Biochemist: How does a binder grip a site where glutamates sit among tyrosines, leucines and exposed strand backbone? That is the problem posed by this carboxypeptidase-like regulatory domain-containing protein from Bacteroidota.

The target sequence is: MSTFFSLYKFALYFAMLFNAGAATEASGLITDGKSKEPLSNVYVYTVKAEEETLSNDKGNFKLLSWQALPVTIVFEKNGYKSKRISLKQDEKNIRVLLEPN

The starting nanobody is: QVQLVESGGGLVQAGGSLRLACIASGRTIGDFRMAWFRQAPGKEREFVAAIALLRDRTYYGESVKGRFTISRDNAKNTVYLQMNRLKPEDTAVYFCAAAALTYGRLSDEGFYDFWGQGTQVTVSS

Structure prediction before any mutation:
């Protein structure tokens, strides 16, 4: 194998790693579907996930994902039915309504 | 604001097992996402395992998946790493880490705010 072919393969590998570093943002507001009250401490995570977050005391969340799109995001809180959305691009004003059990 | 102290390291023969403990003080581990990282001589720190804040979801580095198990005991304010079928390649200083941040990759050391001093694990052939 020539040195030129080895350098070419290394450059392709590096380019693939560089592209995989981009993150996609999902953020928004989580509320109770009946009362419309903000929901804190909602567990928000990606499927296959090391990516996760919690909603804050105002019901806001922000999640970053490094996975290839589309990405499934799950919303969970005790006392509520879980919810899934499909993230296809950056989305900064997601409105998530969780239905009480 | 939280102090982490690792214990349970030592010398073990290949194929053996060790259980590491990370005891937290100052604050409850229930407020944190917890992880183990390791660093072999001359190498960069490598993600080993993490346990999520609310669901006890666990994540493992590819080289340890199926052999290591992370767990937590909130009553003892302790996180454990059970290491089975140890290999010489597992020889490293093992660090416990805690993060209060509520987003990011659990495997990225940059998201962890608090670190223990480390405990040495040496696996002989």
């Amino acid at each position: 194998m020539s040195t030129f072919f080895s350098l070419y393969k290394f450059a392709l590998y590096f380019a693939m790693l560089f592209n995989a570093g981009a993150a996609t943002e999902a953020s928004g507001l989580i509320t109770d579907g009946k009362s419309k009250e903000p929901l804190s401490n909602v567990y928000v995570y990606t499927v296959k996930a090391e990516e996760e977050t919690l909603s804050n005391d105002k019901g806001n969340f922000k999640l970053l994902s490094w996975q290839a799109l589309p990405v499934t995001i799950v919303f969970e809180k005790n006392g509520y039915k879980s919810k899934r959305i499909s993230l296809k691009q950056d989305e900064k004003n997601i409105r998530v309504l969780l239905e009480p059990n | 604001q939280v102090q982490l102290v690792e214990s349970g390291g030592g010398l073990v023969q290949a194929g053996g097992s060790l259980r590491l403990a990370c005891i937290a003080s100052g604050r409850t581990i229930g407020d944190f996402r917890m992880a183990w990282f390791r660093q072999a001589p001359g190498k960069e720190r490598e993600f080993v395992a993490a346990i999520a804040l609310l669901r006890d979801r666990t994540y493992y580095g590819e080289s340890v998946k199926g052999r290591f198990t992370i767990s937590r005991d909130n009553a003892k304010n302790t996180v454990y790493l059970q290491m089975n079928r140890l290999k010489p390649e597992d020889t490293a200083v093992y660090f416990c880490a805690a993060a209060a941040l509520t987003y990011g990759r659990l495997s990225d050391e940059g998201f962890y705010d608090f670190w223990g001093q480390g405990t040495q694990v040496t696996v002989s052939s």

Structural biologist: The structures and outcomes all come from computational prediction, and none is confirmed by experiment. Numbering is sequential along each chain, without an antibody scheme. Substitutions are always in the nanobody, and each variant is compared with its parent, the best design so far.

Biochemist: Take Ala52Asp and Tyr59Phe in CDR2, with Ser107Val in CDR3. Ala52 grazes target Tyr43 and Glu52, Tyr59 hydrogen-bonds to the backbone of target Ala49, and Ser107 to target Glu50. Can this variant out-bind the parent in the model?

Structural biologist: No, it falls short, and it has no reliable docking. It removes two bonding hydroxyls and puts an acid near a glutamate, any of which might be responsible.

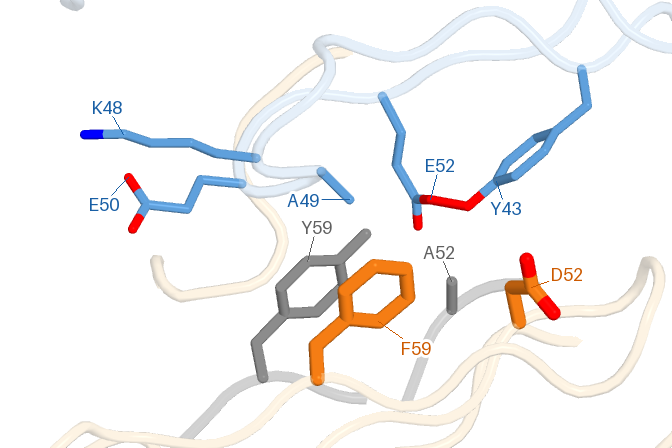
Tyr59Phe and Ala52Asp, with old side chains gray, new ones orange, and target residues including Ala49, Glu50 and Glu52 blue. The close-ups each come from a single predicted structure, whose polar contacts are dashed; the discussion ignores those that don't recur across predictions.

Biochemist: Arg33 in CDR1 forms a salt bridge with target Glu52, and Arg105 in CDR3 rests against target Trp66. True or false: Arg33Pro with Arg105Thr changes predicted binding very little.

Structural biologist: False; it deteriorates. No trustworthy complex emerges, but shedding two positive charges plausibly suits this acidic surface poorly.

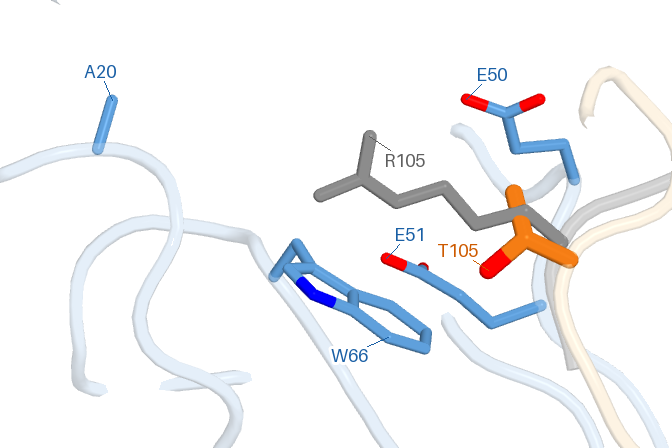
Arg105Thr, overlaid on the parent's pose, with target Glu50, Glu51 and Trp66.

Biochemist: Now Arg33Leu, Arg55Ala and Ser107Thr. The original residues engage target Glu52, Glu76 and Glu50 respectively, with CDR2's Arg55 also touching target Tyr43. Claim: this is a better predicted binder. Agree or disagree?

Structural biologist: Disagree; it is predicted to bind worse. Its placement is uncertain, though neither leucine nor alanine could keep a salt bridge.

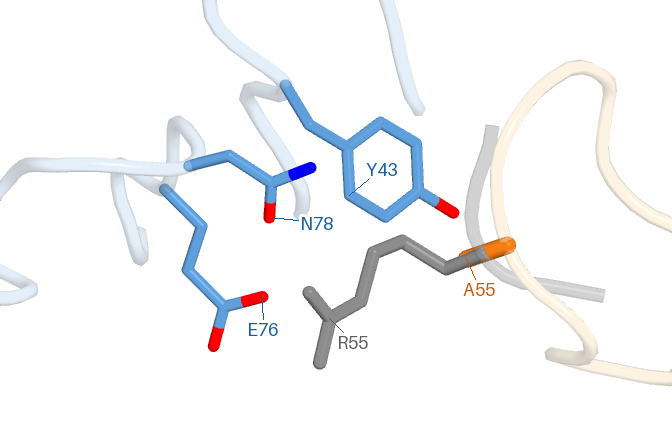
Arg55Ala, overlaid on the parent's pose, with target Tyr43, Glu76 and Asn78.

Biochemist: Arg57 in CDR2 contacts target Tyr43, Tyr45 and Ala49. Rate Arg57Glu together with Arg33Asn and Ser107Pro, which replace partners of target Glu52 and Glu50: helps, hurts, or neutral?

Structural biologist: It hurts predicted binding, leaving no dependable pose. Charge repulsion, a missing salt bridge or a proline-constrained loop could each contribute.

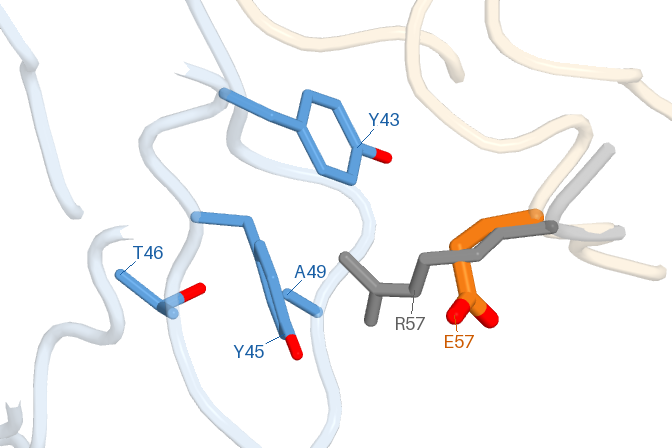
Arg57Glu, overlaid on the parent's pose, with target Tyr43, Tyr45 and Ala49.

Biochemist: The nanobody's Leu54, in CDR2, lies against target Tyr43 and the target's own Leu54. Does Leu54Arg lose or gain predicted affinity?

Structural biologist: Neither, so the parent stays. Arginine keeps the contact with target Tyr43, while target Leu54 loses both that packing and its backbone bond to nanobody Thr102. The position seems fairly tolerant.

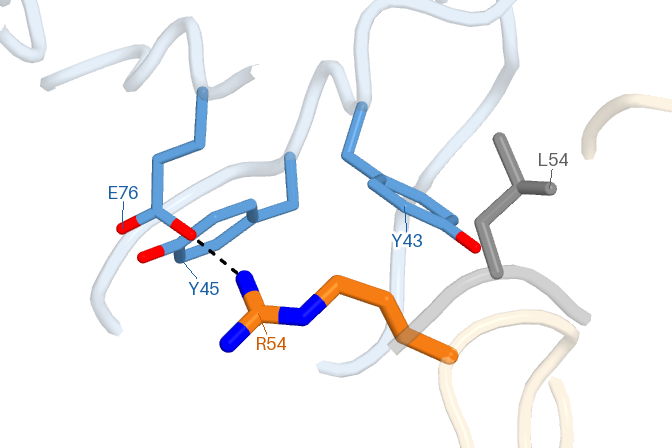
Leu54Arg, with the parent overlaid on the new pose, beside target Tyr43, Tyr45 and Glu76.

Biochemist: Arg55 pairs with target Glu76, and Gly104 in CDR3 skims target Glu50, Glu51 and Glu52. What's the verdict on Arg55Asn with Gly104Asp?

Structural biologist: Unfavourable, with weaker predicted binding and no clear arrangement. I suspect electrostatics, since a cation goes and an acid arrives beside three glutamates.

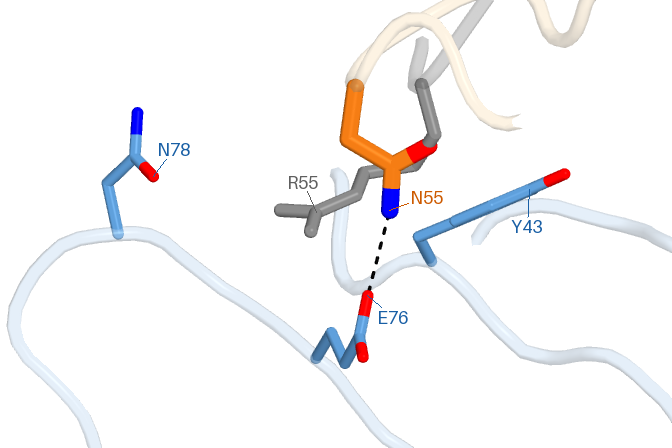
Arg55Asn beside target Tyr43, Glu76 and Asn78.

Biochemist: Consider Ala52Ser, Leu54Arg and Leu101Pro. Ala52 makes only glancing contact, Leu54 touches target Tyr43 and Leu54, and CDR3's Leu101 has no steady partner. Can this variant out-bind the parent?

Structural biologist: Yes, it is predicted to, and it becomes the parent. Pro101 sits against target Leu54, and its backbone bonds to target Thr53. Nanobody Leu53 gains packing against target Glu52 and Thr53 and a backbone bond to the former, although Thr102 loses its hydrogen bonds. Positions 52 and 54 keep their partners. Proline may settle the loop against the strand, but its effect isn't isolated.

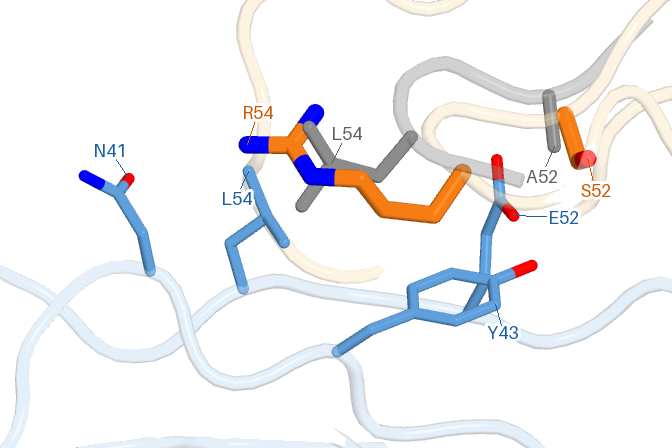
Leu54Arg and Ala52Ser beside target Tyr43, Glu52 and Leu54.

Biochemist: Arg54 now lies against target Tyr43 and Leu54. True or false: Arg54Met changes predicted binding very little.

Structural biologist: True, so arginine stays. Methionine touches only target Leu54, while nanobody Arg55 gains a hydrogen bond to target Asn78. Charge at position 54 appears dispensable.

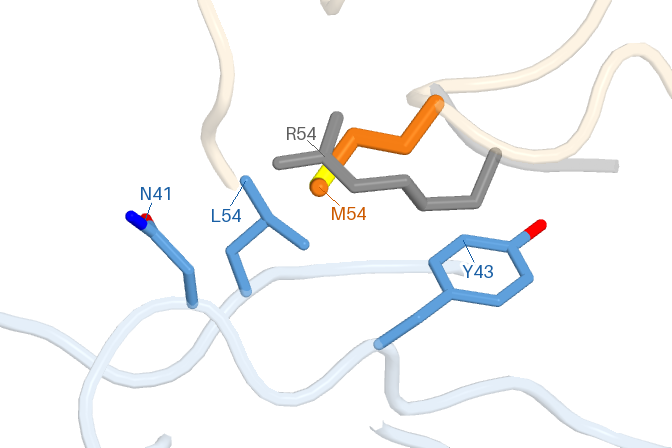
Arg54Met beside target Asn41, Tyr43 and Leu54.

Biochemist: Ser52 only brushes target Tyr43 and Glu52. Claim: Ser52Gly makes a better binder. Agree or disagree?

Structural biologist: Disagree; modelled binding is worse. Glycine still brushes target Glu52, and nanobody Arg57 actually gains contacts, so the contacts don't explain it. Extra loop flexibility is one possibility.

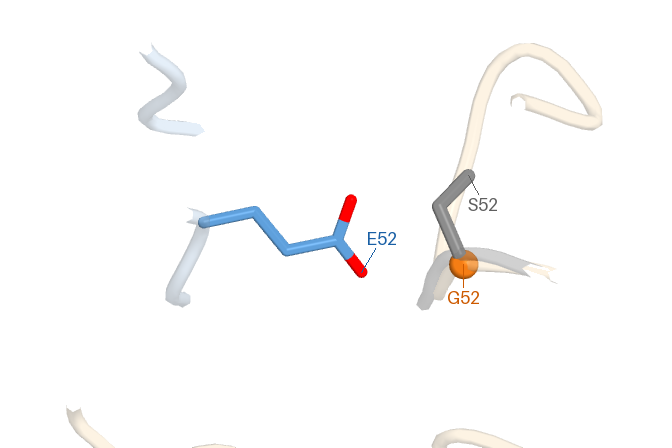
Ser52Gly, with the parent overlaid on the new pose, beside target Glu52.

Biochemist: Asp31 in CDR1 has no steady partner, Arg55 meets target Tyr43 and Glu76, and Arg57 leans on target Tyr45. How do you rate Asp31Leu, Arg55Ile and Arg57Leu together?

Structural biologist: They hurt predicted binding greatly, and no convincing pose remains. Losing the salt bridge to target Glu76 is a plausible cause, though three things change at once.

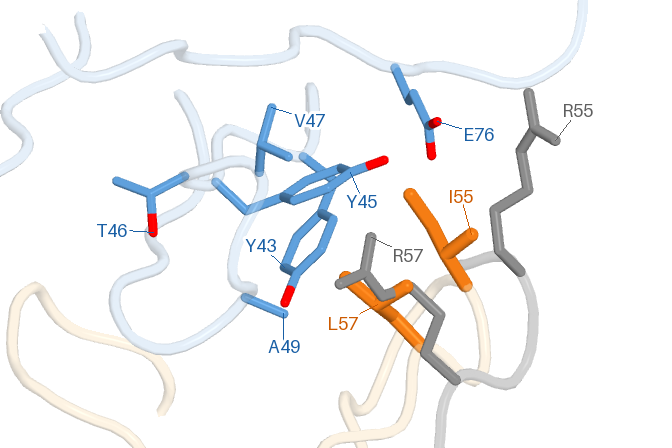
Arg57Leu and Arg55Ile beside target Tyr43, Tyr45 and Glu76.

Biochemist: In this parent, Arg33 lies against target Glu52. Does Arg33Asn alone lose or gain affinity?

Structural biologist: It loses a great deal in the prediction, and cannot be placed reliably. Here the position is isolated: short, neutral asparagine probably cannot replace a long cation reaching toward that glutamate.

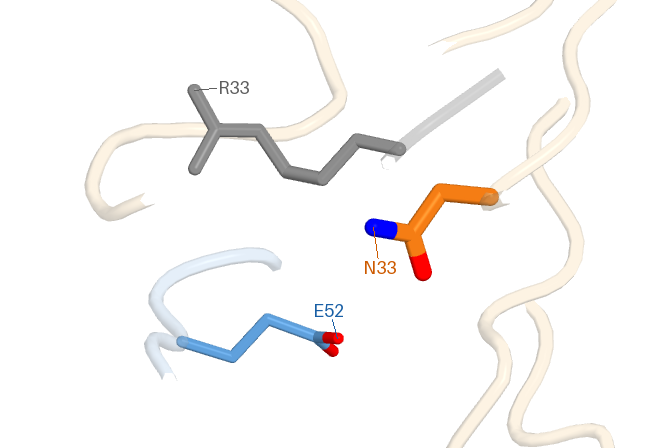
Arg33Asn beside target Glu52.

Biochemist: Ser52 sits near target Glu52, Arg55 pairs with target Glu76, and CDR3's Leu106 nestles against target Glu50 and Glu52. What's the verdict on Ser52Asp, Arg55Glu and Leu106Val?

Structural biologist: Unfavourable, with far weaker predicted binding and no credible docking. Two new acids facing glutamates probably repel, and valine may fit less well.

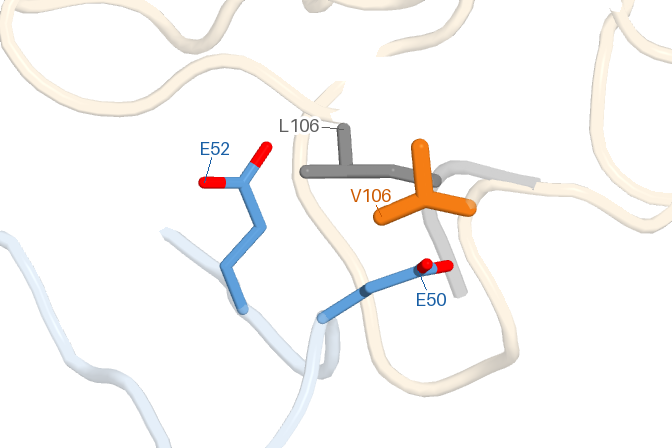
Leu106Val, overlaid on the parent's pose, with target Glu50 and Glu52.

Biochemist: Return to Arg54, against target Tyr43 and Leu54. Can Arg54Tyr out-bind the parent?

Structural biologist: No, it falls short in the model. Tyrosine keeps only target Tyr43, and despite gains elsewhere, nanobody Leu53 lets go of target Glu52 and Thr53. A rigid ring may disturb the loop where leucine, arginine and methionine are accommodated.

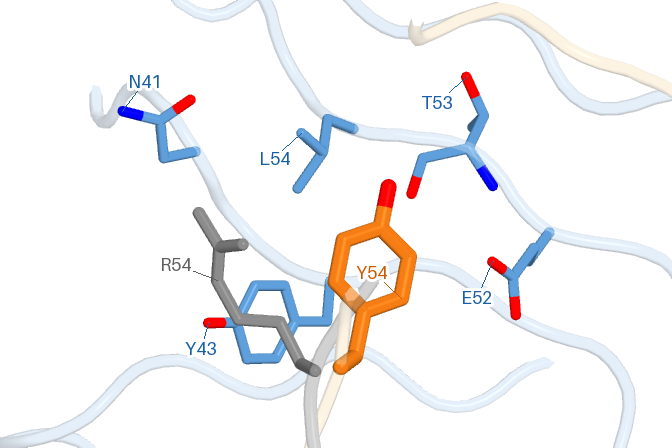
Arg54Tyr beside target Tyr43, Glu52, Thr53 and Leu54.

Biochemist: Phe32 in CDR1 has no steady target contact. Tyr103 in CDR3 touches target Lys62 and Leu64, and its backbone bonds to target Thr53. True or false: Phe32Leu with Tyr103Ala changes binding very little.

Structural biologist: False; predicted binding improves, and both carry forward. Ala103 keeps the backbone bond and the contact with target Leu64, while Pro101 gains a backbone-to-backbone bond with target Leu54. Less bulk may let the loop seat more closely, but either substitution could be responsible.

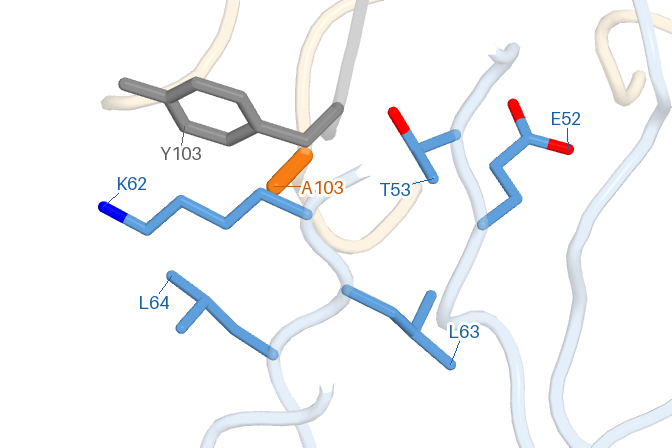
Tyr103Ala beside target Thr53, Lys62 and Leu64.

Biochemist: Gly104 and Leu106 pair backbones with target Glu52 and Glu50 respectively, and Ser107 also bonds to target Glu50. Claim: Gly104Phe, Leu106Pro and Ser107Phe make a better binder. Agree or disagree?

Structural biologist: Disagree; computed binding is far worse, with the pose unresolved. Proline lacks a backbone amide hydrogen to donate, and two phenyl rings could crowd this close pairing.

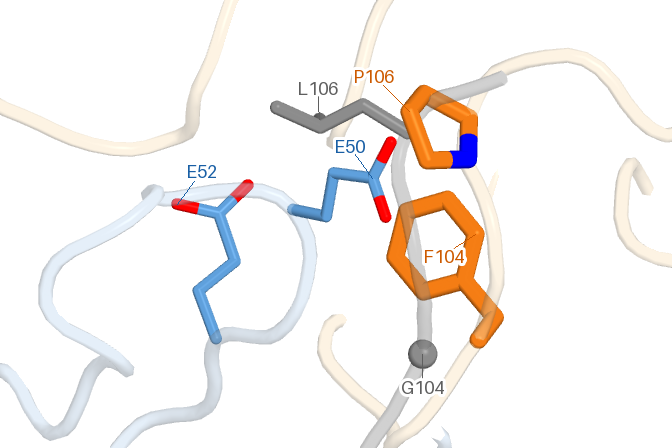
Leu106Pro and Gly104Phe beside target Glu50 and Glu52.

Biochemist: Arg55 now touches target Tyr43, hydrogen-bonds to target Tyr45 and bridges to target Glu76. Rate Arg55Ile alone: helps, hurts, or neutral?

Structural biologist: It hurts predicted binding severely. Isoleucine finds no steady partner, and nanobody Leu53 shifts from target Glu52 and Thr53 to target Leu54. Arginine's reach and charged tip probably anchor this loop.

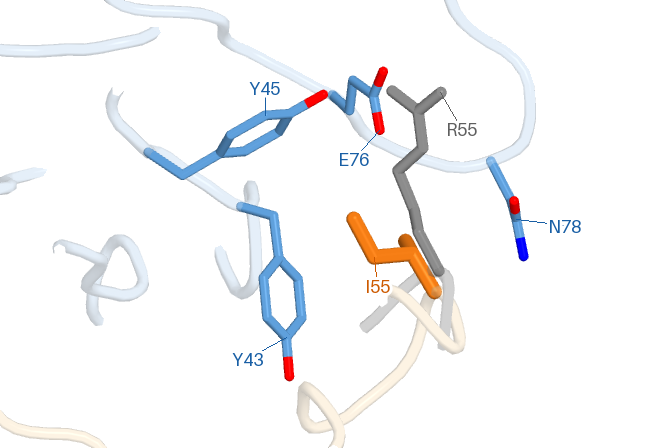
Arg55Ile, with the parent overlaid on the new pose, beside target Tyr43, Tyr45 and Glu76.

Biochemist: Arg54 still contacts target Tyr43 and Leu54, and Ser107 holds target Glu50 through both backbone and side chain. Does Arg54Tyr with Ser107Gly lose or gain affinity?

Structural biologist: It is expected to lose heavily. Tyrosine meets target Tyr43 and Glu76, while nanobody Leu53 and Arg55 lose their packing against that same Tyr43. Glycine scarcely reaches target Glu50. Both substitutions may contribute.

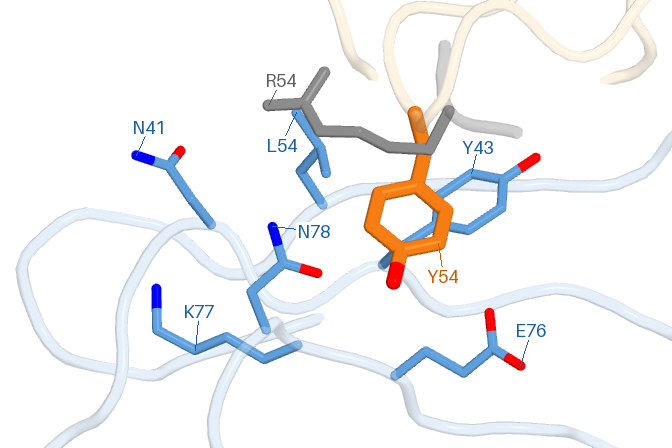
Arg54Tyr beside target Tyr43, Leu54 and Glu76.

Biochemist: Arg57 only grazes target Tyr45 and Val47 in this parent. What's the verdict on Arg57Phe?

Structural biologist: Favourable: predicted binding improves, and the substitution is kept. Phenylalanine rests against target Tyr45, and nanobody Tyr59 gains packing with target Ala49, though Leu106 loses one bond to target Glu50. A ring probably suits the tyrosine surface better than a loosely engaged arginine.

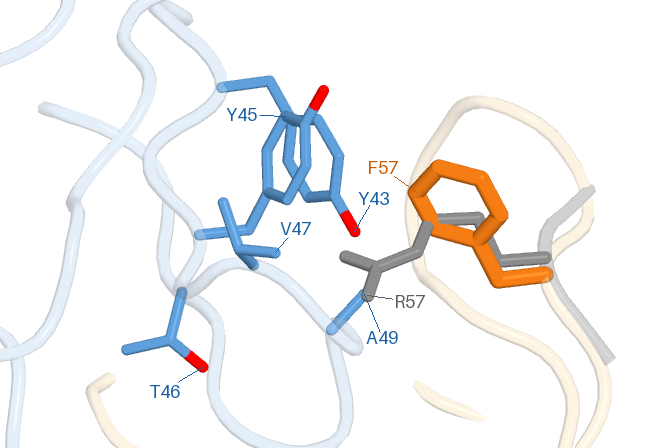
Arg57Phe beside target Tyr43, Tyr45 and Val47.

Biochemist: Which design is best overall?

Structural biologist: That one, carrying Phe32Leu, Ala52Ser, Leu54Arg, Arg57Phe, Leu101Pro and Tyr103Ala. Its predicted binding is far better than the starting design's, with moderate confidence in the interface.

Its sequence is: QVQLVESGGGLVQAGGSLRLACIASGRTIGDLRMAWFRQAPGKEREFVAAISLRRDFTYYGESVKGRFTISRDNAKNTVYLQMNRLKPEDTAVYFCAAAAPTAGRLSDEGFYDFWGQGTQVTVSS

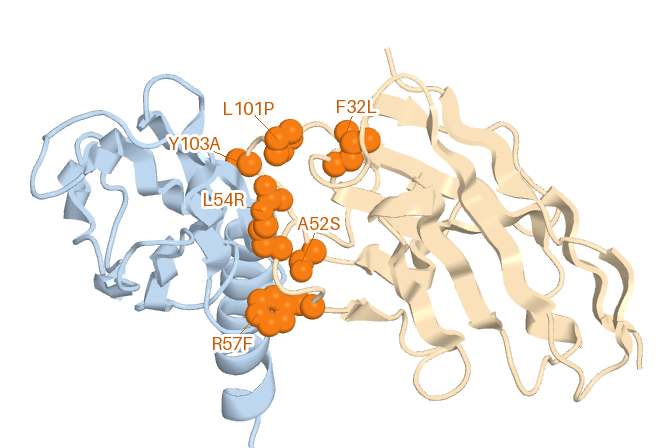
The final complex, with the target pale blue, the nanobody pale orange, and side chains that differ from the start as orange spheres.

Biochemist: So what does this target want from a binder?

Structural biologist: The predictions favour arginines at nanobody positions 33 and 55, facing target Glu52 and Glu76, and phenylalanine at 57 against target Tyr45. Nanobody Leu53 and Tyr59 add packing and hydrogen bonds. In CDR3 they favour close backbone contact with the target's stretch from Glu50 to Leu54, made by Pro101, small residues at 103 and 104, and Leu106, with Ser107's hydroxyl on target Glu50. That CDR3 evidence comes from combined substitutions, so it is less certain.

Nanobody position 54 accepts leucine, arginine or methionine, but fares worse with tyrosine, and position 52 prefers serine to glycine. The predictions argue against removing either anchoring arginine and, more tentatively, against adding acids near the target's glutamates or putting bulky rings or proline at nanobody positions 104, 106 and 107.